The starting design is an 81-residue helical minibinder that rests against a polymerase beta nucleotidyltransferase domain-containing protein.

Target sequence: MNRNALLDMLRSRVPDLMAIYAFGSRTQGTHGSQSDLDLAVLVAGYAEPLALWALSGELADVAQCPVDLLDLRAASTVMQYQIITTGMRWWARDAQAALYEAAILSEKTALDTARAGLLEDIDKRGHVYGR

Starting binder: MTEEEKRKLKRLIRFLLRLNKSLQDKYFEIAEERGDSYDEVIEEVEDYLVELFLSGELEEYFERAGWSKETLKQFFEEVEQ

Co-folded model of the target and the binder:
Amino acid sequence: MNRNALLDMLRSRVPDLMAIYAFGSRTQGTHGSQSDLDLAVLVAGYAEPLALWALSGELADVAQCPVDLLDLRAASTVMQYQIITTGMRWWARDAQAALYEAAILSEKTALDTARAGLLEDIDKRGHVYGR
Amino acid sequence: MTEEEKRKLKRLIRFLLRLNKSLQDKYFEIAEERGDSYDEVIEEVEDYLVELFLSGELEEYFERAGWSKETLKQFFEEVEQ
Repeated sequence: MNRNALLDMLRSRVPDLMAIYAFGSRTQGTHGSQSDLDLAVLVAGYAEPLALWALSGELADVAQCPVDLLDLRAASTVMQYQIITTGMRWWARDAQAALYEAAILSEKTALDTARAGLLEDIDKRGHVYGR
Repeated sequence: MTEEEKRKLKRLIRFLLRLNKSLQDKYFEIAEERGDSYDEVIEEVEDYLVELFLSGELEEYFERAGWSKETLKQFFEEVEQ
């Protein structure tokens, strides 16, 4: 797999590209030579789905393995969190990628806190109600 | 359908699922409830959606998730070739 060729193709073909992430089995040491290459792109807005799909096929020719391409901004917060915490940032245009990553971490923390607070409120009410 | 066609279809299905926040949220919740990984749940979902494709129901599934019929037809034309 030629990482630099993949980076060059992504940077030339994806409009407003801000960052590229690798994730999944290839970043966790559980892959074989034919394992999918999971890549996520961060762009200024949203990537155009048909163009992204076509590009994934072209990237597969360069990588000599299947390539699954994902628009990071279109993914759920849980998926975004997993990508930035367990994956590897292959490239970033500037500091804006790090700012977006910080926003993802903040959003995930808020999500986890809201869920924990709801469960604690139910428990407190159960004790009071029992009397 | 050939094994090559099935692999291409599963790859398209995964791509579409990964671009849809509501479906991702749903399957993350199912994985959590079952004590399974997201990837284990998604493999099961992909197999189910291949069956929907064979019965002509896959486009309707994604339409309910918010994809336009016109966009879906463009994606699935490539698979059917």

The binder's first helix points Arg11, Arg14 and Arg18 at an acidic patch on the target, formed by Asp36, Asp38 and Asp68. Binder Leu12, Phe15 and Phe75 cover a hydrophobic target helix around Pro49 and Trp53, while the binder's second helix runs along target Ala74 to Met79.

All structures and binding outcomes here are computed predictions, not measurements. Each mutant is made from the best design so far, called the parent, and compared with it.

Is the N20I mutant predicted to be a better binder than the starting design?

Result: No, a far poorer one. Binder Asn20 sits in the loop between the first two helices and has no lasting contact with the target, yet the mutant cannot be placed reliably. Contacts don't explain this. Perhaps the turn needs a backbone shape that asparagine adopts more readily than branched isoleucine.

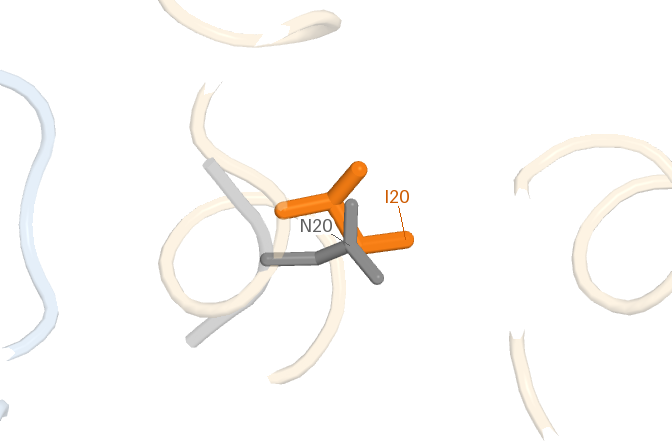
The N20I site, with the old side chain gray and the new one orange; target residues, blue in other close-ups, are too distant to appear. In every panel, a dashed line is a polar contact in that particular model; some don't hold up in repeat predictions, and the text doesn't count them.

With R18F and F28V, how does predicted binding compare with the parent's?

Result: It is much worse. In the parent, Arg18 forms a salt bridge with target Asp38 and lies against Phe23 and Leu70, while binder Phe28 covers target Val78, Met79 and Gln82. With a charge removed at one site and a ring at the other, no dependable pose emerges. Either replacement could be responsible.

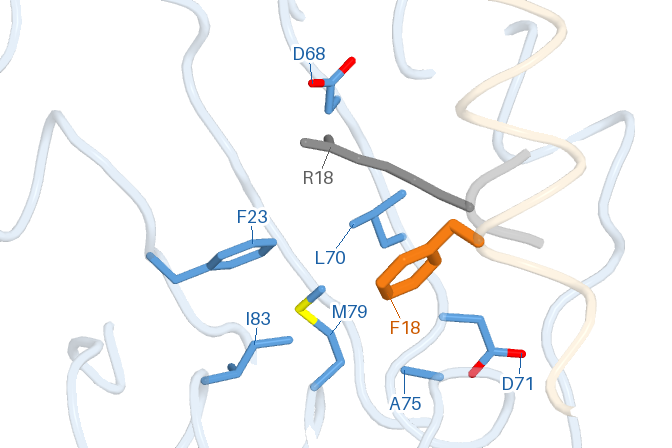
R18F among target residues including Phe23, Asp68, Leu70 and Met79.

Is R11A predicted to improve on the parent?

Result: No, it is a large step backward. Binder Arg11 pairs with target Asp36 and Asp68 and leans on Trp53 and Pro66. Alanine only grazes Trp53. Binder Arg18 picks up a salt bridge to Asp68, but that apparently cannot make up for losing a polar side chain with reach at position 11.

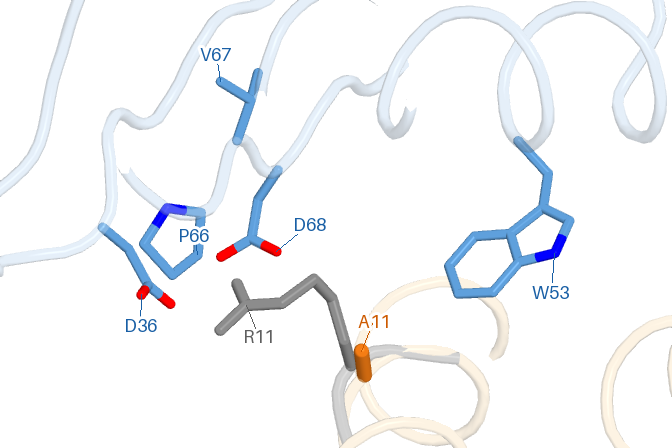
R11A beside target Asp36, Trp53, Pro66 and Asp68.

What do R11F and W67N together do to binding?

Result: Predicted binding becomes much weaker. Phenylalanine cannot reproduce Arg11's bonds to the target aspartates, and the binder's loop residue Trp67 gives up the ring that rested on target Pro49. The mutant's placement is uncertain, and the two effects cannot be separated.

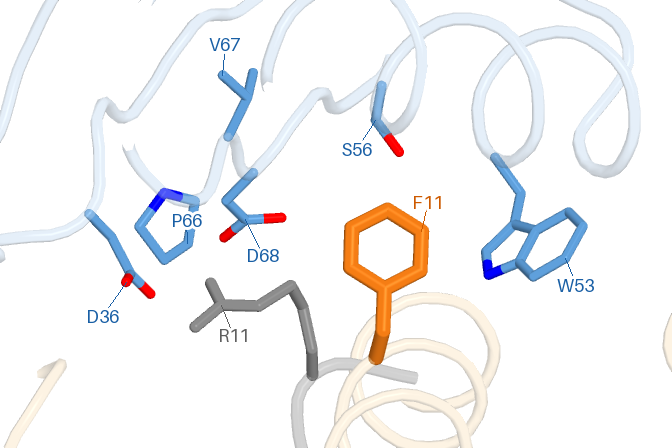
R11F near target Asp36, Trp53, Pro66 and Asp68.

Is K21L likely to make the binder stickier?

Result: No, it is expected to be far less sticky. Lys21, at the start of the binder's second helix, hydrogen bonds to the backbone of target Arg73 and Ala75. Leucine's side chain cannot make such bonds, which may be why no convincing complex forms.

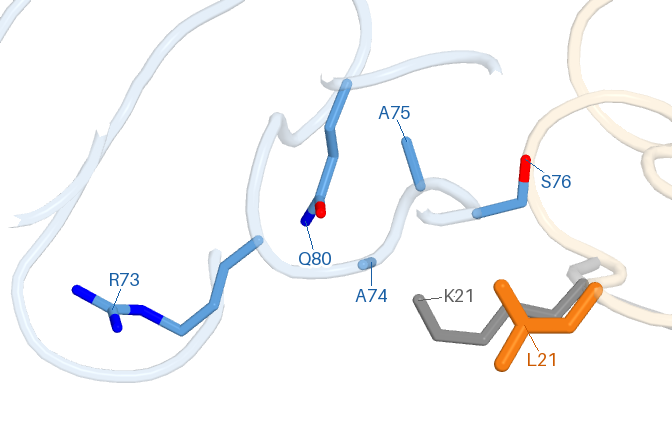
K21L alongside target Arg73, Ala74, Ala75 and Ser76.

Does the mutant carrying F15V and E78V bind more tightly than the parent?

Result: No, much less tightly in the prediction. Binder Phe15 nestles among target Pro49, Leu52 and Trp53, and Glu78, in the binder's fifth helix, hydrogen bonds to that same tryptophan. The mutant has no reliable pose. Valine is plausibly too small for the first job and is unable to do the second, though neither change is tested alone.

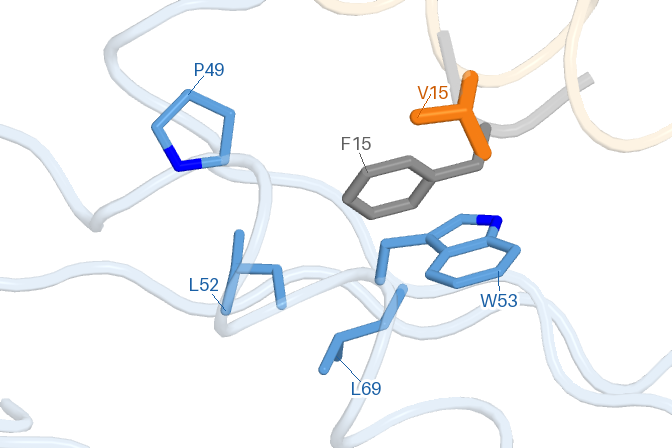
F15V facing target Pro49, Leu52, Trp53 and Leu69.

Do L12K and R18I make a better binder?

Result: No, the predicted binder is far poorer. Lys12 still touches target Trp53, as leucine did. Ile18 lies against target Asp68 and Leu70, but loses arginine's Asp38 salt bridge and Phe23 contact. New contacts from binder Leu19 and Gln24 don't rescue it. Removing a charge from the acidic patch and adding one beside a hydrophobic surface could both be costly.

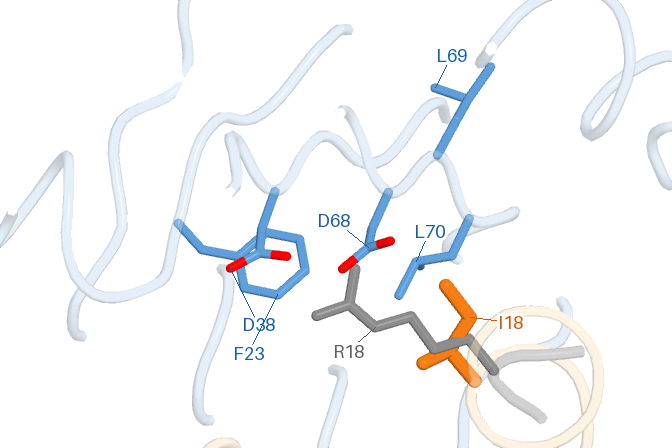
R18I with target Phe23, Asp38, Asp68 and Leu70.

After F28E, how does the binder compare with the parent?

Result: It is predicted to bind better, and becomes the new parent. Phe28 lay across target Val78, Met79 and Gln82. Glu28 keeps the Val78 contact and adds a hydrogen bond to target Ser76. Binder Lys21 and Tyr38 also lose some packing, so a well-placed polar group seems to be worth more here than broad coverage.

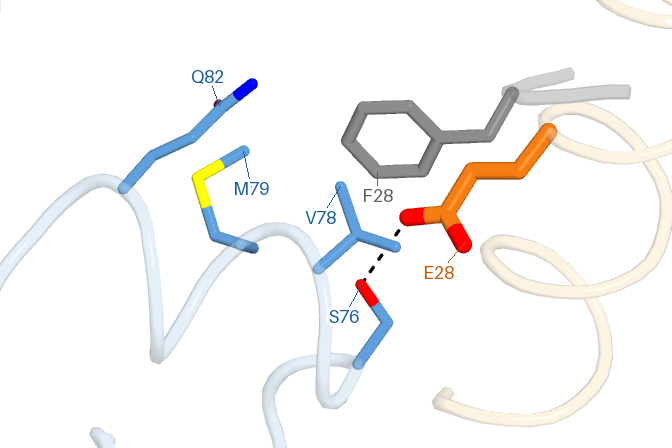
F28E next to target Ser76, Val78, Met79 and Gln82.

Is E28H a predicted improvement on this new parent?

Result: No, a step backward. His28 stays against target Val78 but lacks the hydrogen bond to Ser76. This suggests that glutamate's flexible carboxylate is the better partner for the serine.

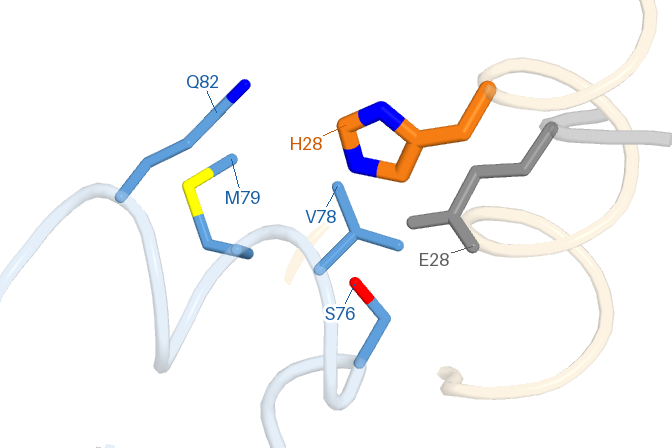
E28H next to target Ser76, Val78, Met79 and Gln82.

What consequence does R14A have for binding?

Result: Computed binding becomes weaker. Binder Arg14 makes salt bridges with target Asp36 and Asp68, whereas alanine keeps no regular contact. Although binder Arg11 reaches the same aspartates, the second arginine appears to earn its place.

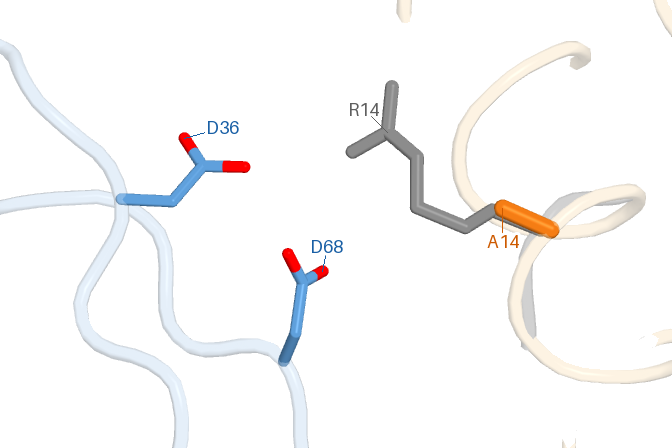
R14A opposite target Asp36 and Asp68.

Should we expect K26F to make the binder stickier?

Result: No, it is modelled as far less sticky. Neither lysine nor phenylalanine at this position in the binder's second helix holds a steady contact with the target, so the contacts leave the drop unexplained.

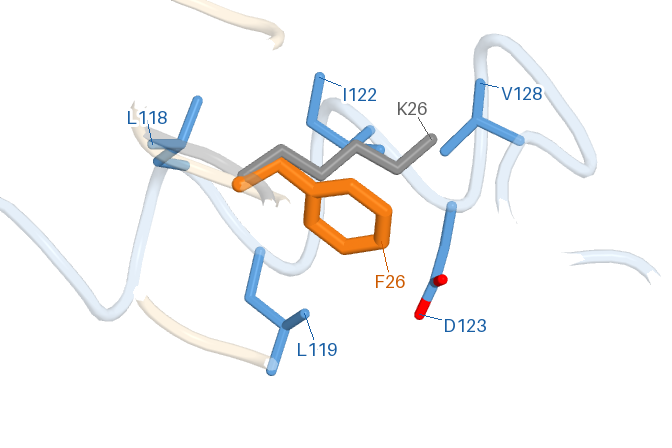
K26F, with the old binder laid onto the new pose, near target Leu118, Leu119, Ile122 and Val128.

Does the mutant with L19N and F75L bind more tightly than the parent?

Result: Yes, more tightly by prediction, and both replacements join F28E in the parent. Binder Leu19 rested on target Pro49 and Asp71. Asn19 instead hydrogen bonds to the backbone of target Leu69 and Asp71 and touches Leu70, a natural fit for an amide beside a strand. Binder Leu75 keeps phenylalanine's contacts with target Leu50 and Trp53 but lets go of Pro49. Binder Lys21 also gains a backbone-to-backbone hydrogen bond with target Ala74. The new bonds are a tempting explanation, but the credit belongs to the pair.

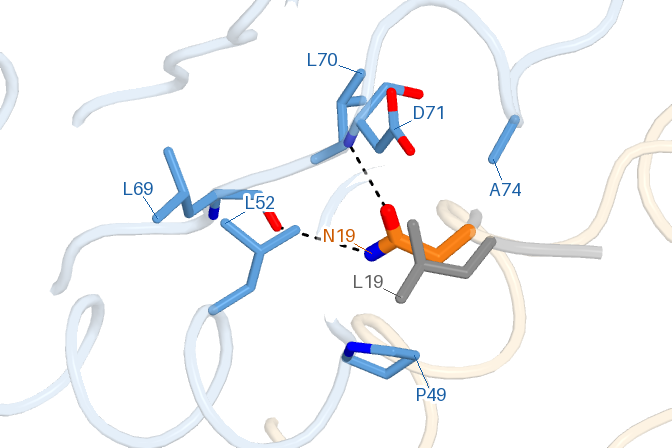
L19N beside target Pro49, Leu69, Leu70 and Asp71.

Is the version with K26F and E32A a better binder?

Result: No, it is predicted to be far poorer. Binder Glu32 loses its salt bridge with target Arg115. Ala32 merely brushes target Leu119, as Phe26 does Val128. The pose shifts, and binder Arg18 comes away from target Leu70. Since K26F alone hurt the previous parent, the salt bridge's own value is unclear.

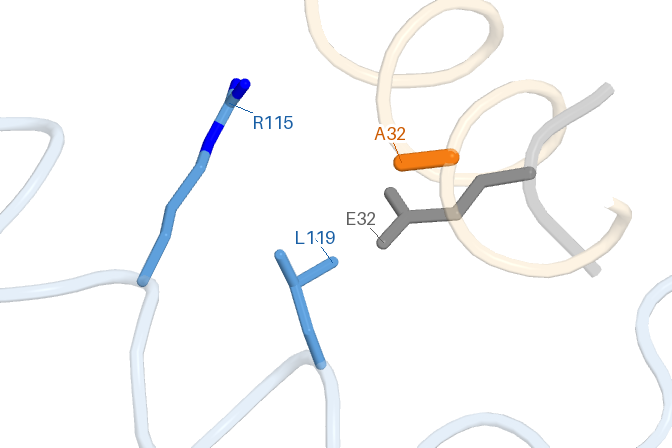
E32A with target Arg115 and Leu119.

How does binding compare with the parent's after K26F and I30V?

Result: It is computed to be much worse. Neither position engages the target steadily in the parent. Now Phe26 settles against target Val128 and Tyr129, and Val30 skims Ile122 and His127, while binder Arg18 again loses target Leu70. Extra contacts do not necessarily make a better interface.

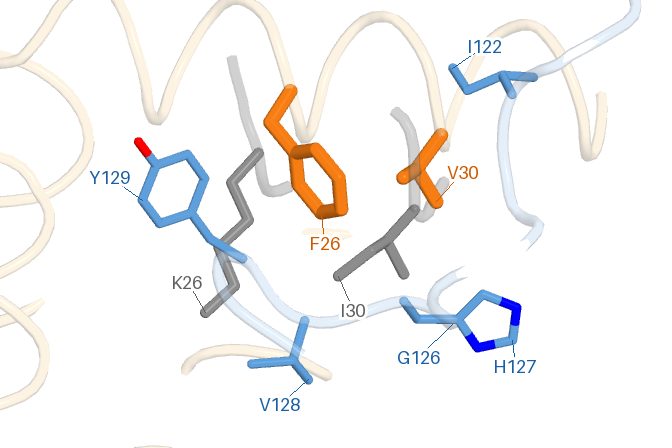
K26F and I30V near target Ile122, His127, Val128 and Tyr129.

Are Q24N and E28H together predicted to be an improvement?

Result: No, a big step backward. Binder Gln24 lies on target Ala75 and Ser76 and hydrogen bonds to the Ser76 backbone. The shorter Asn24 only touches Ser76. Binder Lys21 gains hydrogen bonds, but Arg18 loses its hold on target Asp68 and Leu70. His28 does hydrogen bond to Ser76 this time, and touches Val78 and Met79, so that bond alone seems insufficient.

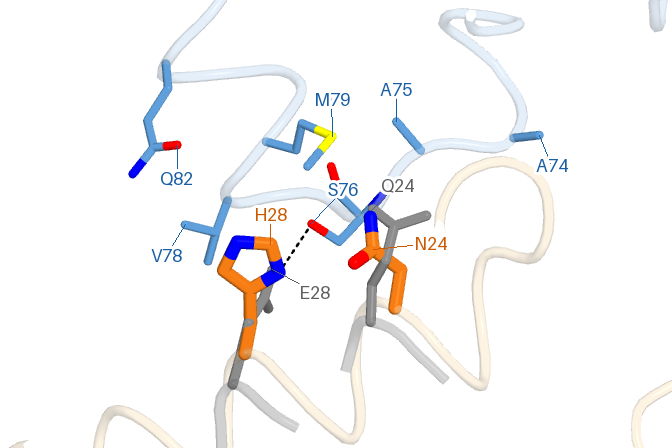
Q24N and E28H along target Ala75, Ser76, Val78 and Met79.

What happens to binding with D25A and K26F?

Result: Modelled binding becomes much weaker. Binder position 25 only grazes target Ser76, before and after, and Phe26 finds no stable partner. The binder shifts, and its Arg18 parts from target Leu70. K26F is the likelier culprit given its showing alone, but D25A may contribute.

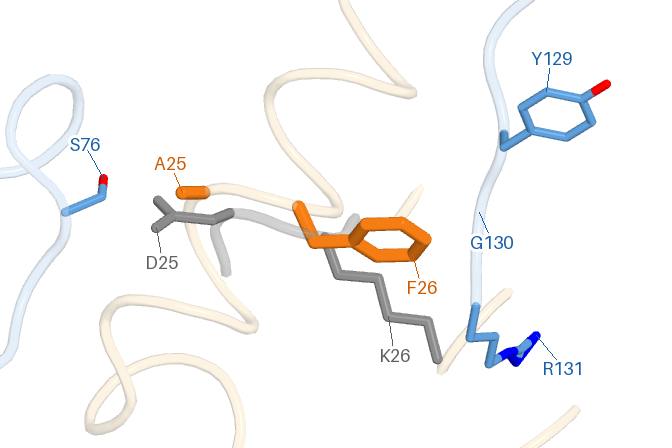
D25A and K26F with target Ser76, Tyr129, Gly130 and Arg131.

Are R11H and L12V likely to make the binder stickier?

Result: No, predicted binding is about unchanged, and the parent stays. His11 trades arginine's salt bridges for a hydrogen bond to target Asp68 and contact with Trp53, which Val12 also still touches. Binder Arg14 gains a salt bridge with target Asp38. Together these contacts may offset what arginine supplied.

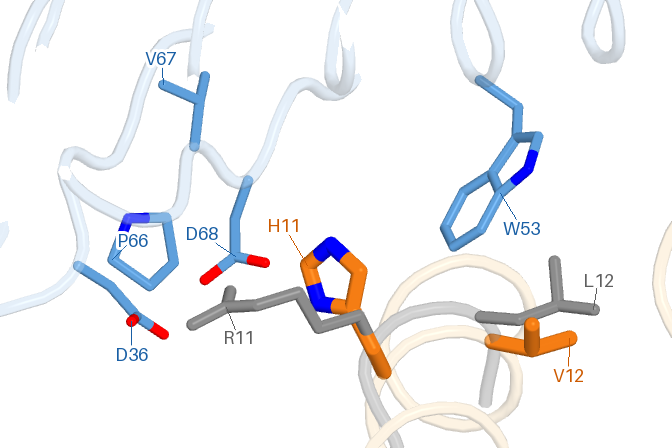
R11H and L12V beside target Asp36, Trp53, Pro66 and Asp68.

The best design overall carries L19N, F28E and F75L. It is predicted to bind far better than the starting design, with a confidently modelled interface.

Final binder: MTEEEKRKLKRLIRFLLRNNKSLQDKYEEIAEERGDSYDEVIEEVEDYLVELFLSGELEEYFERAGWSKETLKQLFEEVEQ

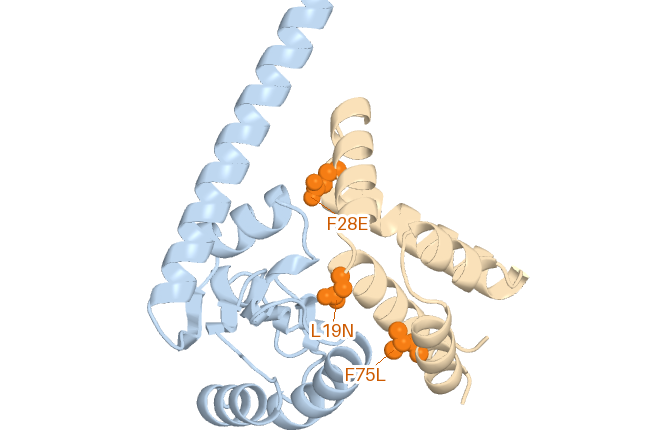
The whole final complex, with the target pale blue, the binder pale orange and the side chains that differ from the start as orange spheres.

For this target, the predictions favor arginines at binder positions 11, 14 and 18, facing target Asp36, Asp38 and Asp68. The evidence is most direct for 11 and 14, although a hydrogen-bonding histidine at 11 is tolerated alongside L12V. Over the target helix bearing Pro49 and Trp53, the best design keeps hydrophobic side chains: Leu12, Phe15 and Leu75.

Along target Leu69 to Ser76, the predictions favor polar binder residues: Asn19 (tested only with Leu75), Lys21, Gln24 and Glu28, with Glu32 reaching target Arg115 farther on. They disfavor trimming the arginines to alanine, putting isoleucine at loop position 20 or leucine at 21, and placing phenylalanine at 26, even when it finds new target surface to touch.